Researcher: The target is the DUF4806 domain-containing protein from Macrosiphini, the tribe of aphids.
Target sequence: MMLDKIFNQLNNQTNSNGDSHSLNHYDIPHITNANDLNEWEDTIKDSSYLSKIAQQLSLMGGHSISETVRKLMQRLFSDTFLVDYSFIGFKGKKTFSNLRSCDLIKLAVRKVPLFQNASDNEIEKPLKSFMAQASARLKFKTKVIPSTNSENTDSEKDL
Starting minibinder: NPLSFKSKQLIKRMENLQSFFSSGGAANKPLTEDDLFGFDIDDEEEEEEEEEDEEILALFKLYIQSLISSSTNPANISFLKRLLAVYQ

Computed backbone of the complex, before any changes:
């Protein structure tokens, strides 16, 4: 752990010389359940660690704040996890807005130079929308189309 | 009459699809989930699951059917057929 921090400082100097992807300092999980979340939330309690993860995530920056938020949320969370959450906890869903992961998203967006002055509202709007659509995305991803096994050619062969 | 949150989502999905297909070269470009779900809605108030406006849902289904009929890209036809099936 301590050697990782020293290594990250040296790597940051190297990266300022033009190669930012030569080393992965931190494994960022894909959170699919409450246990994954709890472990992650404990890990990012440390503000220094949170900041370094946010810097790493900021490299995923898109063309807009909205696109960046969607990319970050897709990277961190599965839709099977997100269907149990809403931003403020509507209808008995668990609350996302008080998580350290929410702070992580905001920090990562603001570490994109183009978006360094993004307001909370500008980040929260796409975050709320992404969470509110989790069920629809999951239904679409898991829908099986029976007609892909159509036997129309058998119909044409009827006697 | 204020539109339900679910109806607002359907309208935004139609708008995004319209933008995708209006971009000139889109006939050979595959649809992705972000082309369908990549939008923001200011209002998060989820009312009731059954308050999807029947007229908006019907319009959405007809619009998707029209896109299927006019598309020549097999990947996009498959994508749109799966989308339509979610709402049957």
């Amino acid at each position: 752990m301590m050697l990782d921090k020293i290594f990250n400082q040296l790597n940051n100097q190297t990266n300022s010389n033009g190669d930012s992807h030569s080393l992965n300092h931190y494994d960022i999980p894909h959170i699919t359940n409450a246990n994954d979340l709890n472990e992650w939330e404990d890990t990012i309690k440390d503000s220094s660690y949170l900041s370094k993860i946010a810097q790493q995530l900021s490299l995923m920056g898109g063309h807009s704040i909205s696109e960046t938020v969607r990319k970050l949320m897709q990277r961190l969370f599965s839709d099977t996890f997100l269907v149990d959450y809403s931003f403020i906890g509507f209808k008995g869903k668990k609350t996302f807005s008080n998580l350290r992961s929410c702070d992580l998203i905001k920090l990562a967006v603001r570490k994109v130079p183009l978006f360094q002055n993004a307001s909370d509202n500008e980040i929260e709007k796409p975050l709320k929308s992404f969470m509110a659509q989790a069920s629809a995305r999951l239904k679409f991803k898991t829908k099986v189309i029976p007609s892909t096994n159509s036997e129309n050619t058998d119909s044409e062969k009827d006697l | 009459n204020p539109l339900s949150f679910k109806s607002k989502q359907l309208i935004k999905r139609m708008e995004n699809l319209q933008s995708f297909f209006s971009s000139g070269g889109a006939a050979n470009k595959p649809l992705t989930e972000d082309d369908l779900f990549g939008f923001d809605i200011d209002d998060e108030e989820e009312e009731e699951e059954e308050e999807e406006d029947e007229e908006i849902l019907a319009l959405f289904k007809l619009y998707i059917q029209s896109l299927i009929s006019s598309s020549t890209n097999p990947a996009n036809i498959s994508f749109l057929k799966r989308l339509l099936a979610v709402y049957q």
Everything said here about structure or binding is a computed prediction; none of it has been measured. The first mutant carries L57→V, in the binder's helix 4. What does L57 do, and what happens when it is trimmed?

Modeller: L57 has no steady contact with the target. Predicted affinity stays about level, so the best design so far remains the starting one. V57 makes no steady contact either. One greasy side chain replaces a slightly larger one away from the interface, which probably explains why so little changes.

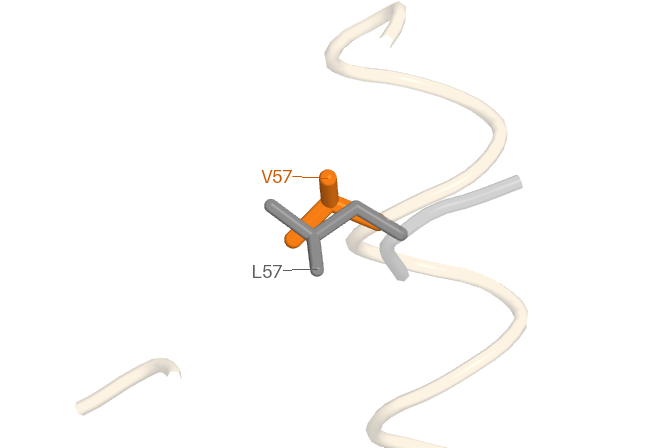
L57→V, with the old side chain in gray and the new one in orange; target residues are blue in these close-ups, but none is near enough to be drawn here. Throughout, dashed lines are the polar contacts of just the one model drawn; some don't hold up in repeat predictions, and the text doesn't count them.

Researcher: Next, two mutations together: R13→K in helix 1 and E44→N in a loop. R13 hydrogen-bonds to the target's Q133, and E44 rests against the target's K128. Does the pair hold up?

Modeller: No, computed binding goes down by a large margin, and the mutant is set aside. K13 keeps the hydrogen bond to Q133, while N44 has only a marginal contact with K128. That loss is a poor explanation, because the L57→V mutant also loses the E44 contact with K128 at no real cost. The contacts leave this drop unexplained, and the two mutations can't be separated.

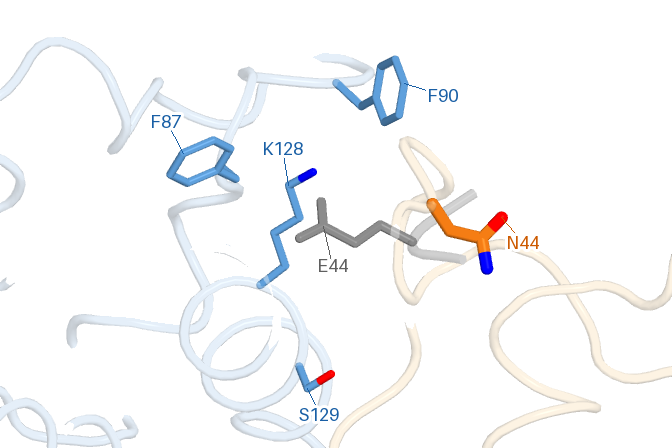
E44→N, with the target's F87, F90, K128 and S129.

Researcher: Now D40→N with D42→L, both in the loop after helix 2. What do the two aspartates do?

Modeller: D40 hydrogen-bonds to the target's S66, forms a salt bridge with its R70 and lies against K125 and P126. D42 forms a salt bridge with K125. With both replaced, the modelled interface deteriorates, so neither mutation is kept. N40 and L42 each have only a slight contact with S129, and the neighbouring I41 loses its backbone hydrogen bond to that residue. The likely reason is charge: two negative side chains facing positive ones are gone, though the mutant can't say which matters more.

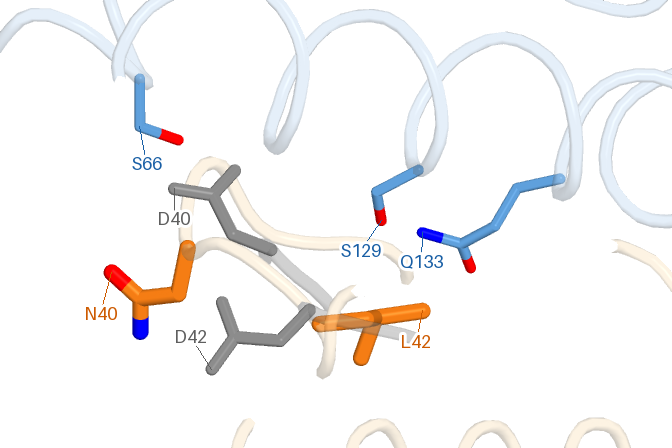
D40→N and D42→L, the old binder laid onto the new pose, with the target's S66, S129 and Q133.

Researcher: Helix 5 is next, with R82→I and A85→V. R82 covers the target's F140, K143 and I145, and A85 sits on K143. Could greasier side chains do better?

Modeller: The mutant is expected to be a much weaker binder, and the starting design stays in place. I82 holds on to F140 but gives up K143 and I145, and V85 has no steady contact at all. Isoleucine is shorter than arginine, which may be why it covers less, but the two mutations came together.

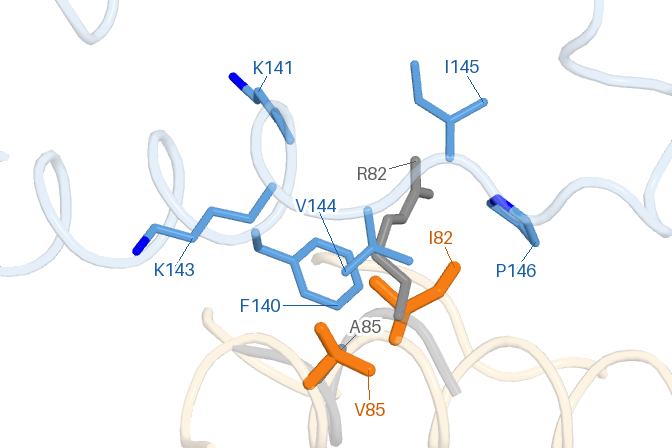
R82→I and A85→V, with the target's F140, K141, K143, V144, I145 and P146.

Researcher: What about E33→S in helix 2? E33 lies against the target's F140 and K141.

Modeller: Predicted affinity is essentially unchanged, so there is no reason to replace the best design so far. S33 makes no steady contact with the target. The small side chain gives up what E33 touches, yet the prediction hardly moves, so those contacts probably contribute little.

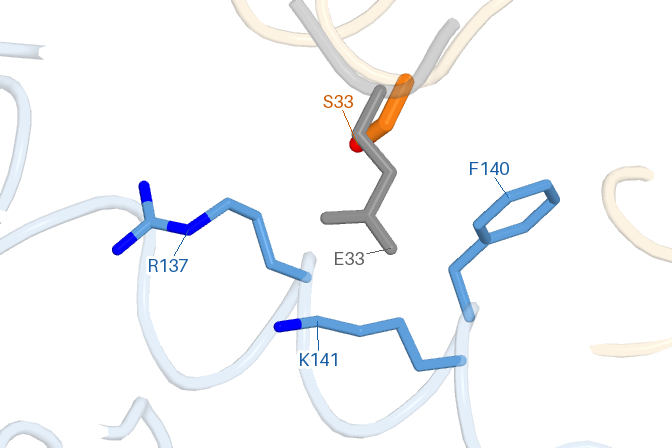
E33→S, with the target's R137, F140 and K141.

Researcher: Then E33→Q combined with R82→F. The old residues are the same two: E33 on F140 and K141, R82 on F140, K143 and I145. Can an aromatic ring stand in for the arginine?

Modeller: Computed binding goes down sharply, and both mutations are dropped. Q33 still meets F140, and F82 meets all three residues that R82 did. A85 loses K143, and Q9 gains a hydrogen bond to the backbone of A132. Since E33→S alone costs almost nothing, suspicion falls on R82→F, but the contacts don't show why.

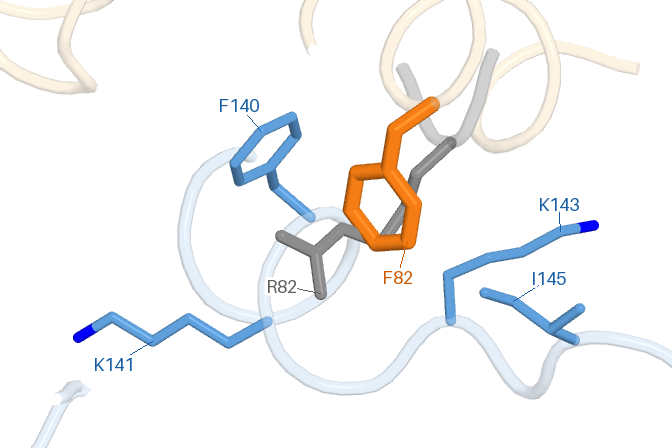
R82→F, with the target's F140, K141, K143 and I145.

Researcher: F37→Y adds just one hydroxyl, in helix 2. What does F37 touch?

Modeller: F37 sits among the target's Q133, A136, R137 and F140, and its backbone hydrogen-bonds to Q133. With tyrosine there, the modelled interface deteriorates badly, so F37 stays. Y37 keeps the backbone bond and gains a hydrogen bond to the backbone of A136, but it loses F140. Nearby, D40 loses its salt bridge with R70. A plausible reading is that the extra polar group doesn't suit a spot where a plain ring meets F140.

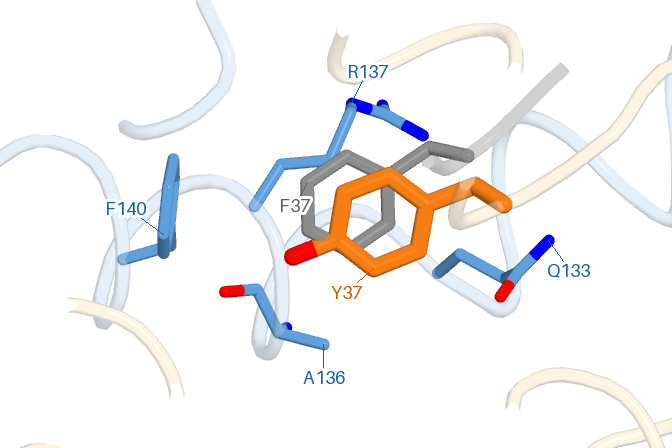
F37→Y, with the target's Q133, A136, R137 and F140.

Researcher: The next mutant has L36→P in helix 2 and F39→I in the loop after it. L36 touches the target's F140, and F39 touches Q133. What do you see?

Modeller: A much weaker binder is expected, and neither mutation is carried forward. The model settles on no trustworthy placement for this mutant, so it has no new contacts to compare. Proline disrupts helices, which may be part of the trouble, but F39→I could contribute too.

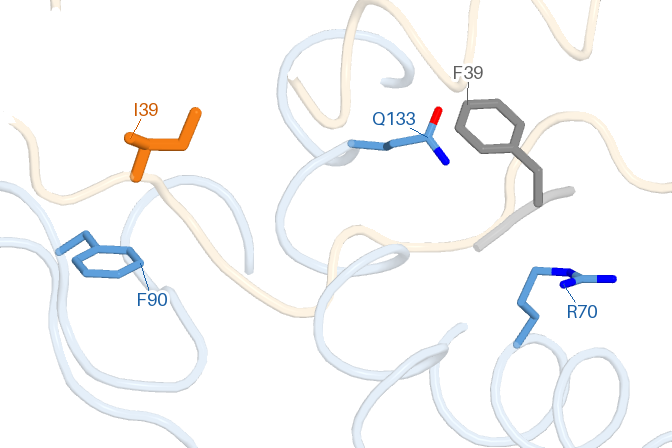
F39→I, the mutant laid onto the earlier design's pose, with the target's R70, F90 and Q133.

Researcher: Back to helix 1 for F5→W. F5 rests on the target's A132. Does a bigger ring help?

Modeller: It neither helps nor hurts noticeably: computed binding stays about where it was, and F5 is retained. W5 also rests on A132. Both side chains are large, greasy and aromatic, which is probably why they are interchangeable here.

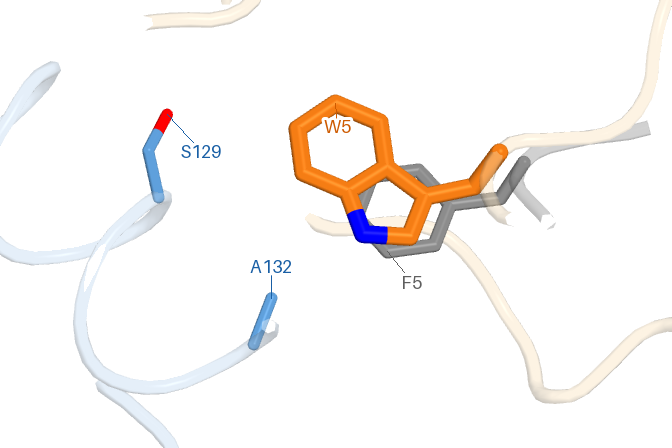
F5→W, with the target's S129 and A132.

Researcher: Now Q9→F in helix 1 together with D43→V in the loop before helix 3. Q9 only grazes the target's A132 and Q133, and D43 has no steady contact. What follows?

Modeller: Predicted affinity increases, so both mutations are carried forward in a new best design so far. F9 now sits firmly on A132 and Q133, while V43 reaches K128, S129 and A132. E45 also picks up a hydrogen bond to S86. Two greasy side chains probably cover this surface better than the polar pair did, but the gain can't be divided between them.

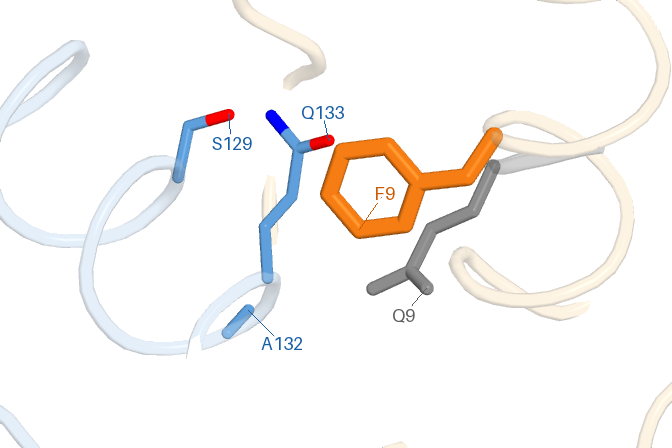
Q9→F, with the target's S129, A132 and Q133.

Researcher: On that new background, try D40→N with E45→M. D40 has its hydrogen bond to S66 and salt bridge with R70. What about E45, in helix 3?

Modeller: E45 hydrogen-bonds to S86 and to the backbone of F87 and I88, and also touches F90. The double mutant is expected to be a weaker binder, so the best design so far is unchanged. N40 keeps the S66 bond but loses the salt bridge. M45 is left with a faint contact to F90. Methionine can't replace the glutamate's hydrogen bonds, a likely cause, though losing the charge of D40 may add to it.

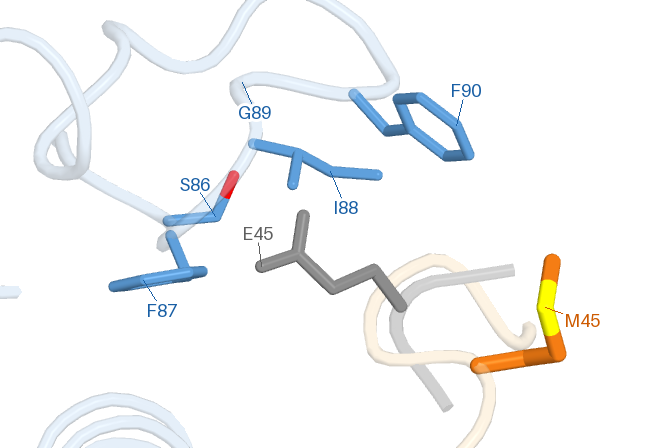
E45→M, with the target's S86, F87, I88, G89 and F90.

Researcher: E48→Y, also in helix 3, removes a salt bridge with the target's K93. Is that a bad trade?

Modeller: The prediction says otherwise: the modelled interface improves, and Y48 joins F9 and V43 in the best design so far. Y48 still touches K93 and adds S86 and A132. Its larger aromatic side chain probably makes up for the lost charge by covering more of the target.

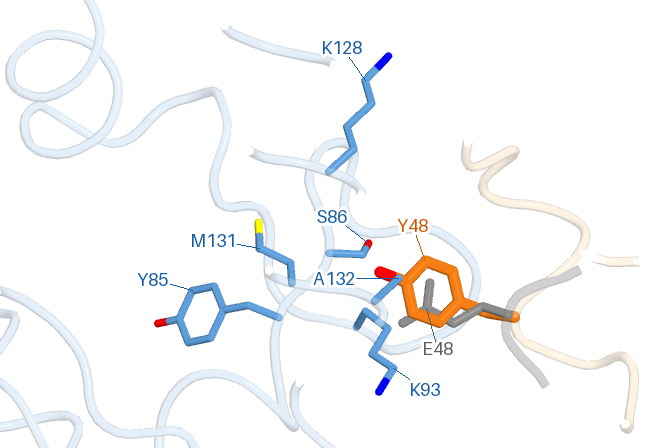
E48→Y, with the target's Y85, S86, K93, K128, M131 and A132.

Researcher: Next door is E49→P. E49 forms a salt bridge with the target's K91. What does proline do?

Modeller: Computed binding goes down, and E49 stays. P49 scarcely meets K91, and its neighbour Y48 loses S86 and K93. Proline has no charge to offer K91 and fits poorly inside a helix, so either could be to blame.

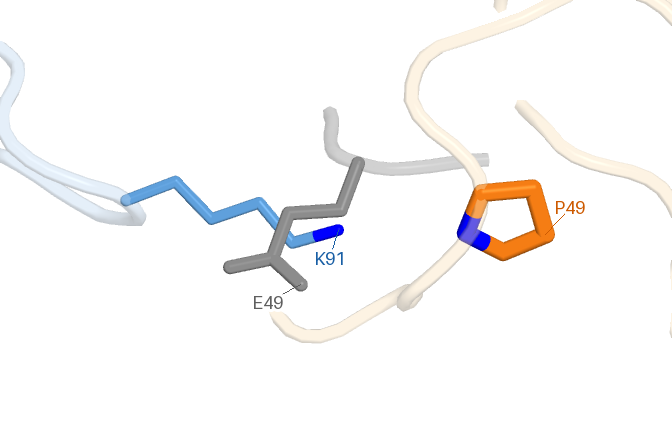
E49→P, with the target's K91.

Researcher: F37 comes up again, this time as F37→T. It still has Q133, A136, R137 and F140 around it, plus the backbone hydrogen bond to Q133. Does a small side chain pass?

Modeller: It doesn't; predicted affinity decreases, and the phenylalanine is kept. T37 touches only R137, and the backbone bond is gone. R13 loses its hydrogen bond to Q133 as well. Threonine is probably too small and too polar to fill the place of the ring.

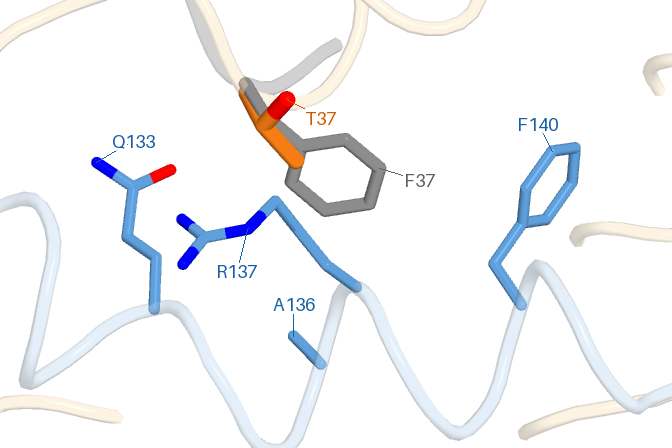
F37→T, with the target's Q133, A136, R137 and F140.

Researcher: F9→N tests one of the newer residues by itself. F9 rests on A132 and Q133. How much does it matter?

Modeller: Enough that the mutant is expected to be a weaker binder, so F9 remains. N9 has just a slight contact with Q133, and F37 loses its own contact and backbone hydrogen bond there. Asparagine is smaller and polar, which likely leaves this patch poorly covered.

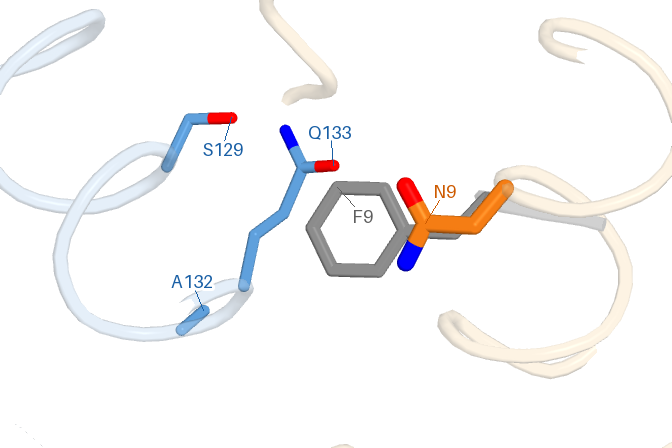
F9→N, with the target's S129, A132 and Q133.

Researcher: And E45→H alone? E45 has its hydrogen bonds to S86 and to the backbone of F87 and I88, and lies against I88 and F90.

Modeller: The modelled interface deteriorates, and E45 is kept. H45 has no steady contact with the target. The neighbouring E46 takes over hydrogen bonds to S86 and the backbone of F87, but apparently doesn't make up the loss. Histidine lacks glutamate's negative charge and seems a poor substitute.

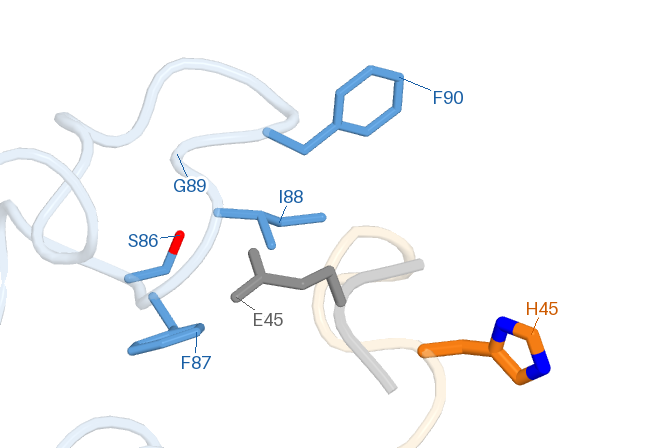
E45→H, with the target's S86, F87, I88, G89 and F90.

Researcher: E33→D keeps the charge but shortens the side chain. Does E33's contact with F140 and K141 survive?

Modeller: Only faintly, and E49 loses its salt bridge with K91. Even so, computed binding is about the same, and the best design so far stands. As with serine, position 33 appears tolerant.

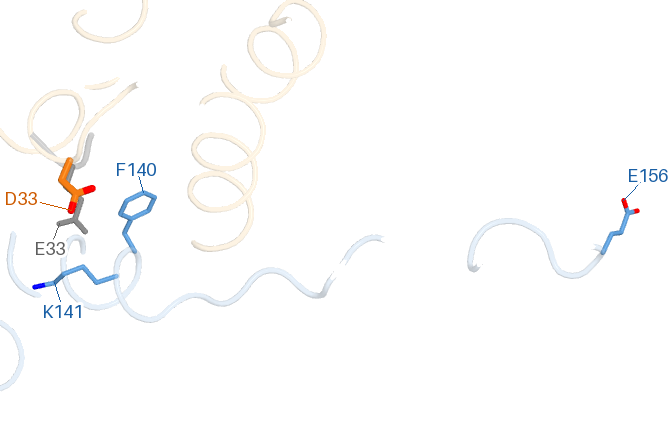
E33→D, with the target's F140, K141 and E156.

Researcher: Last, F9→W with K81→N in helix 5. F9 covers A132 and Q133; K81 has a marginal contact with I145. Is a larger ring at position 9 any better?

Modeller: Predicted affinity decreases by a wide margin, and both mutations are rejected. W9 keeps Q133 but loses A132, while N81 is as marginal as K81. Tryptophan may be too bulky here, but K81→N hasn't been tested alone.

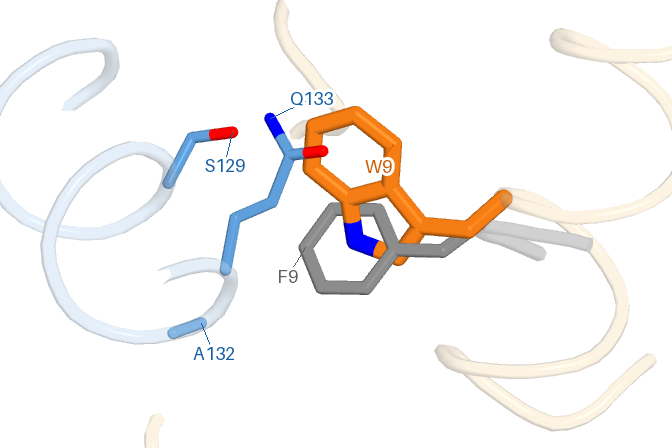
F9→W, with the target's S129, A132 and Q133.

Researcher: So which design ends up on top?

Modeller: The one carrying Q9→F, D43→V and E48→Y, whose computed binding is far above that of the starting design.
Final design: NPLSFKSKFLIKRMENLQSFFSSGGAANKPLTEDDLFGFDIDVEEEEYEEEEDEEILALFKLYIQSLISSSTNPANISFLKRLLAVYQ

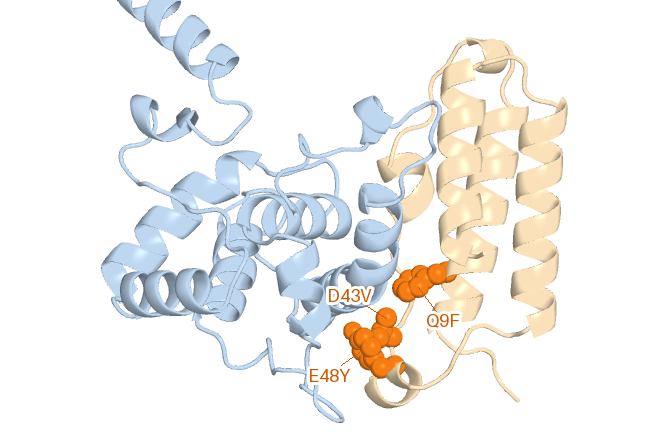
The whole final complex, with the target in pale blue, the binder in pale orange and the side chains that differ from the start as orange spheres.

Researcher: What does this target want from a binder?

Modeller: The predictions favor a greasy, aromatic core with acidic side chains around it. Position 37 wants phenylalanine against Q133, A136, R137 and F140; both tyrosine and threonine lose there. Position 9 also favors phenylalanine over asparagine, and probably over tryptophan. Position 5 accepts either large ring. Y48 earns its place on its own, whereas V43 has only been tried alongside F9.

Around that core, E45 suits S86 and the backbone of F87 and I88, and histidine alone is enough to weaken the prediction. Acids at 40 and 42 fit the positive R70 and K125, though their mutations always came in company. Keeping R82 looks wise, with the same doubt. Position 33 is free to vary.

What to avoid is proline in helix 3 at position 49, and probably in helix 2 at 36, along with small or polar replacements for the core rings. Nor is a surviving contact a guarantee: F82 keeps every neighbour of R82, and its mutant is still predicted to be far weaker.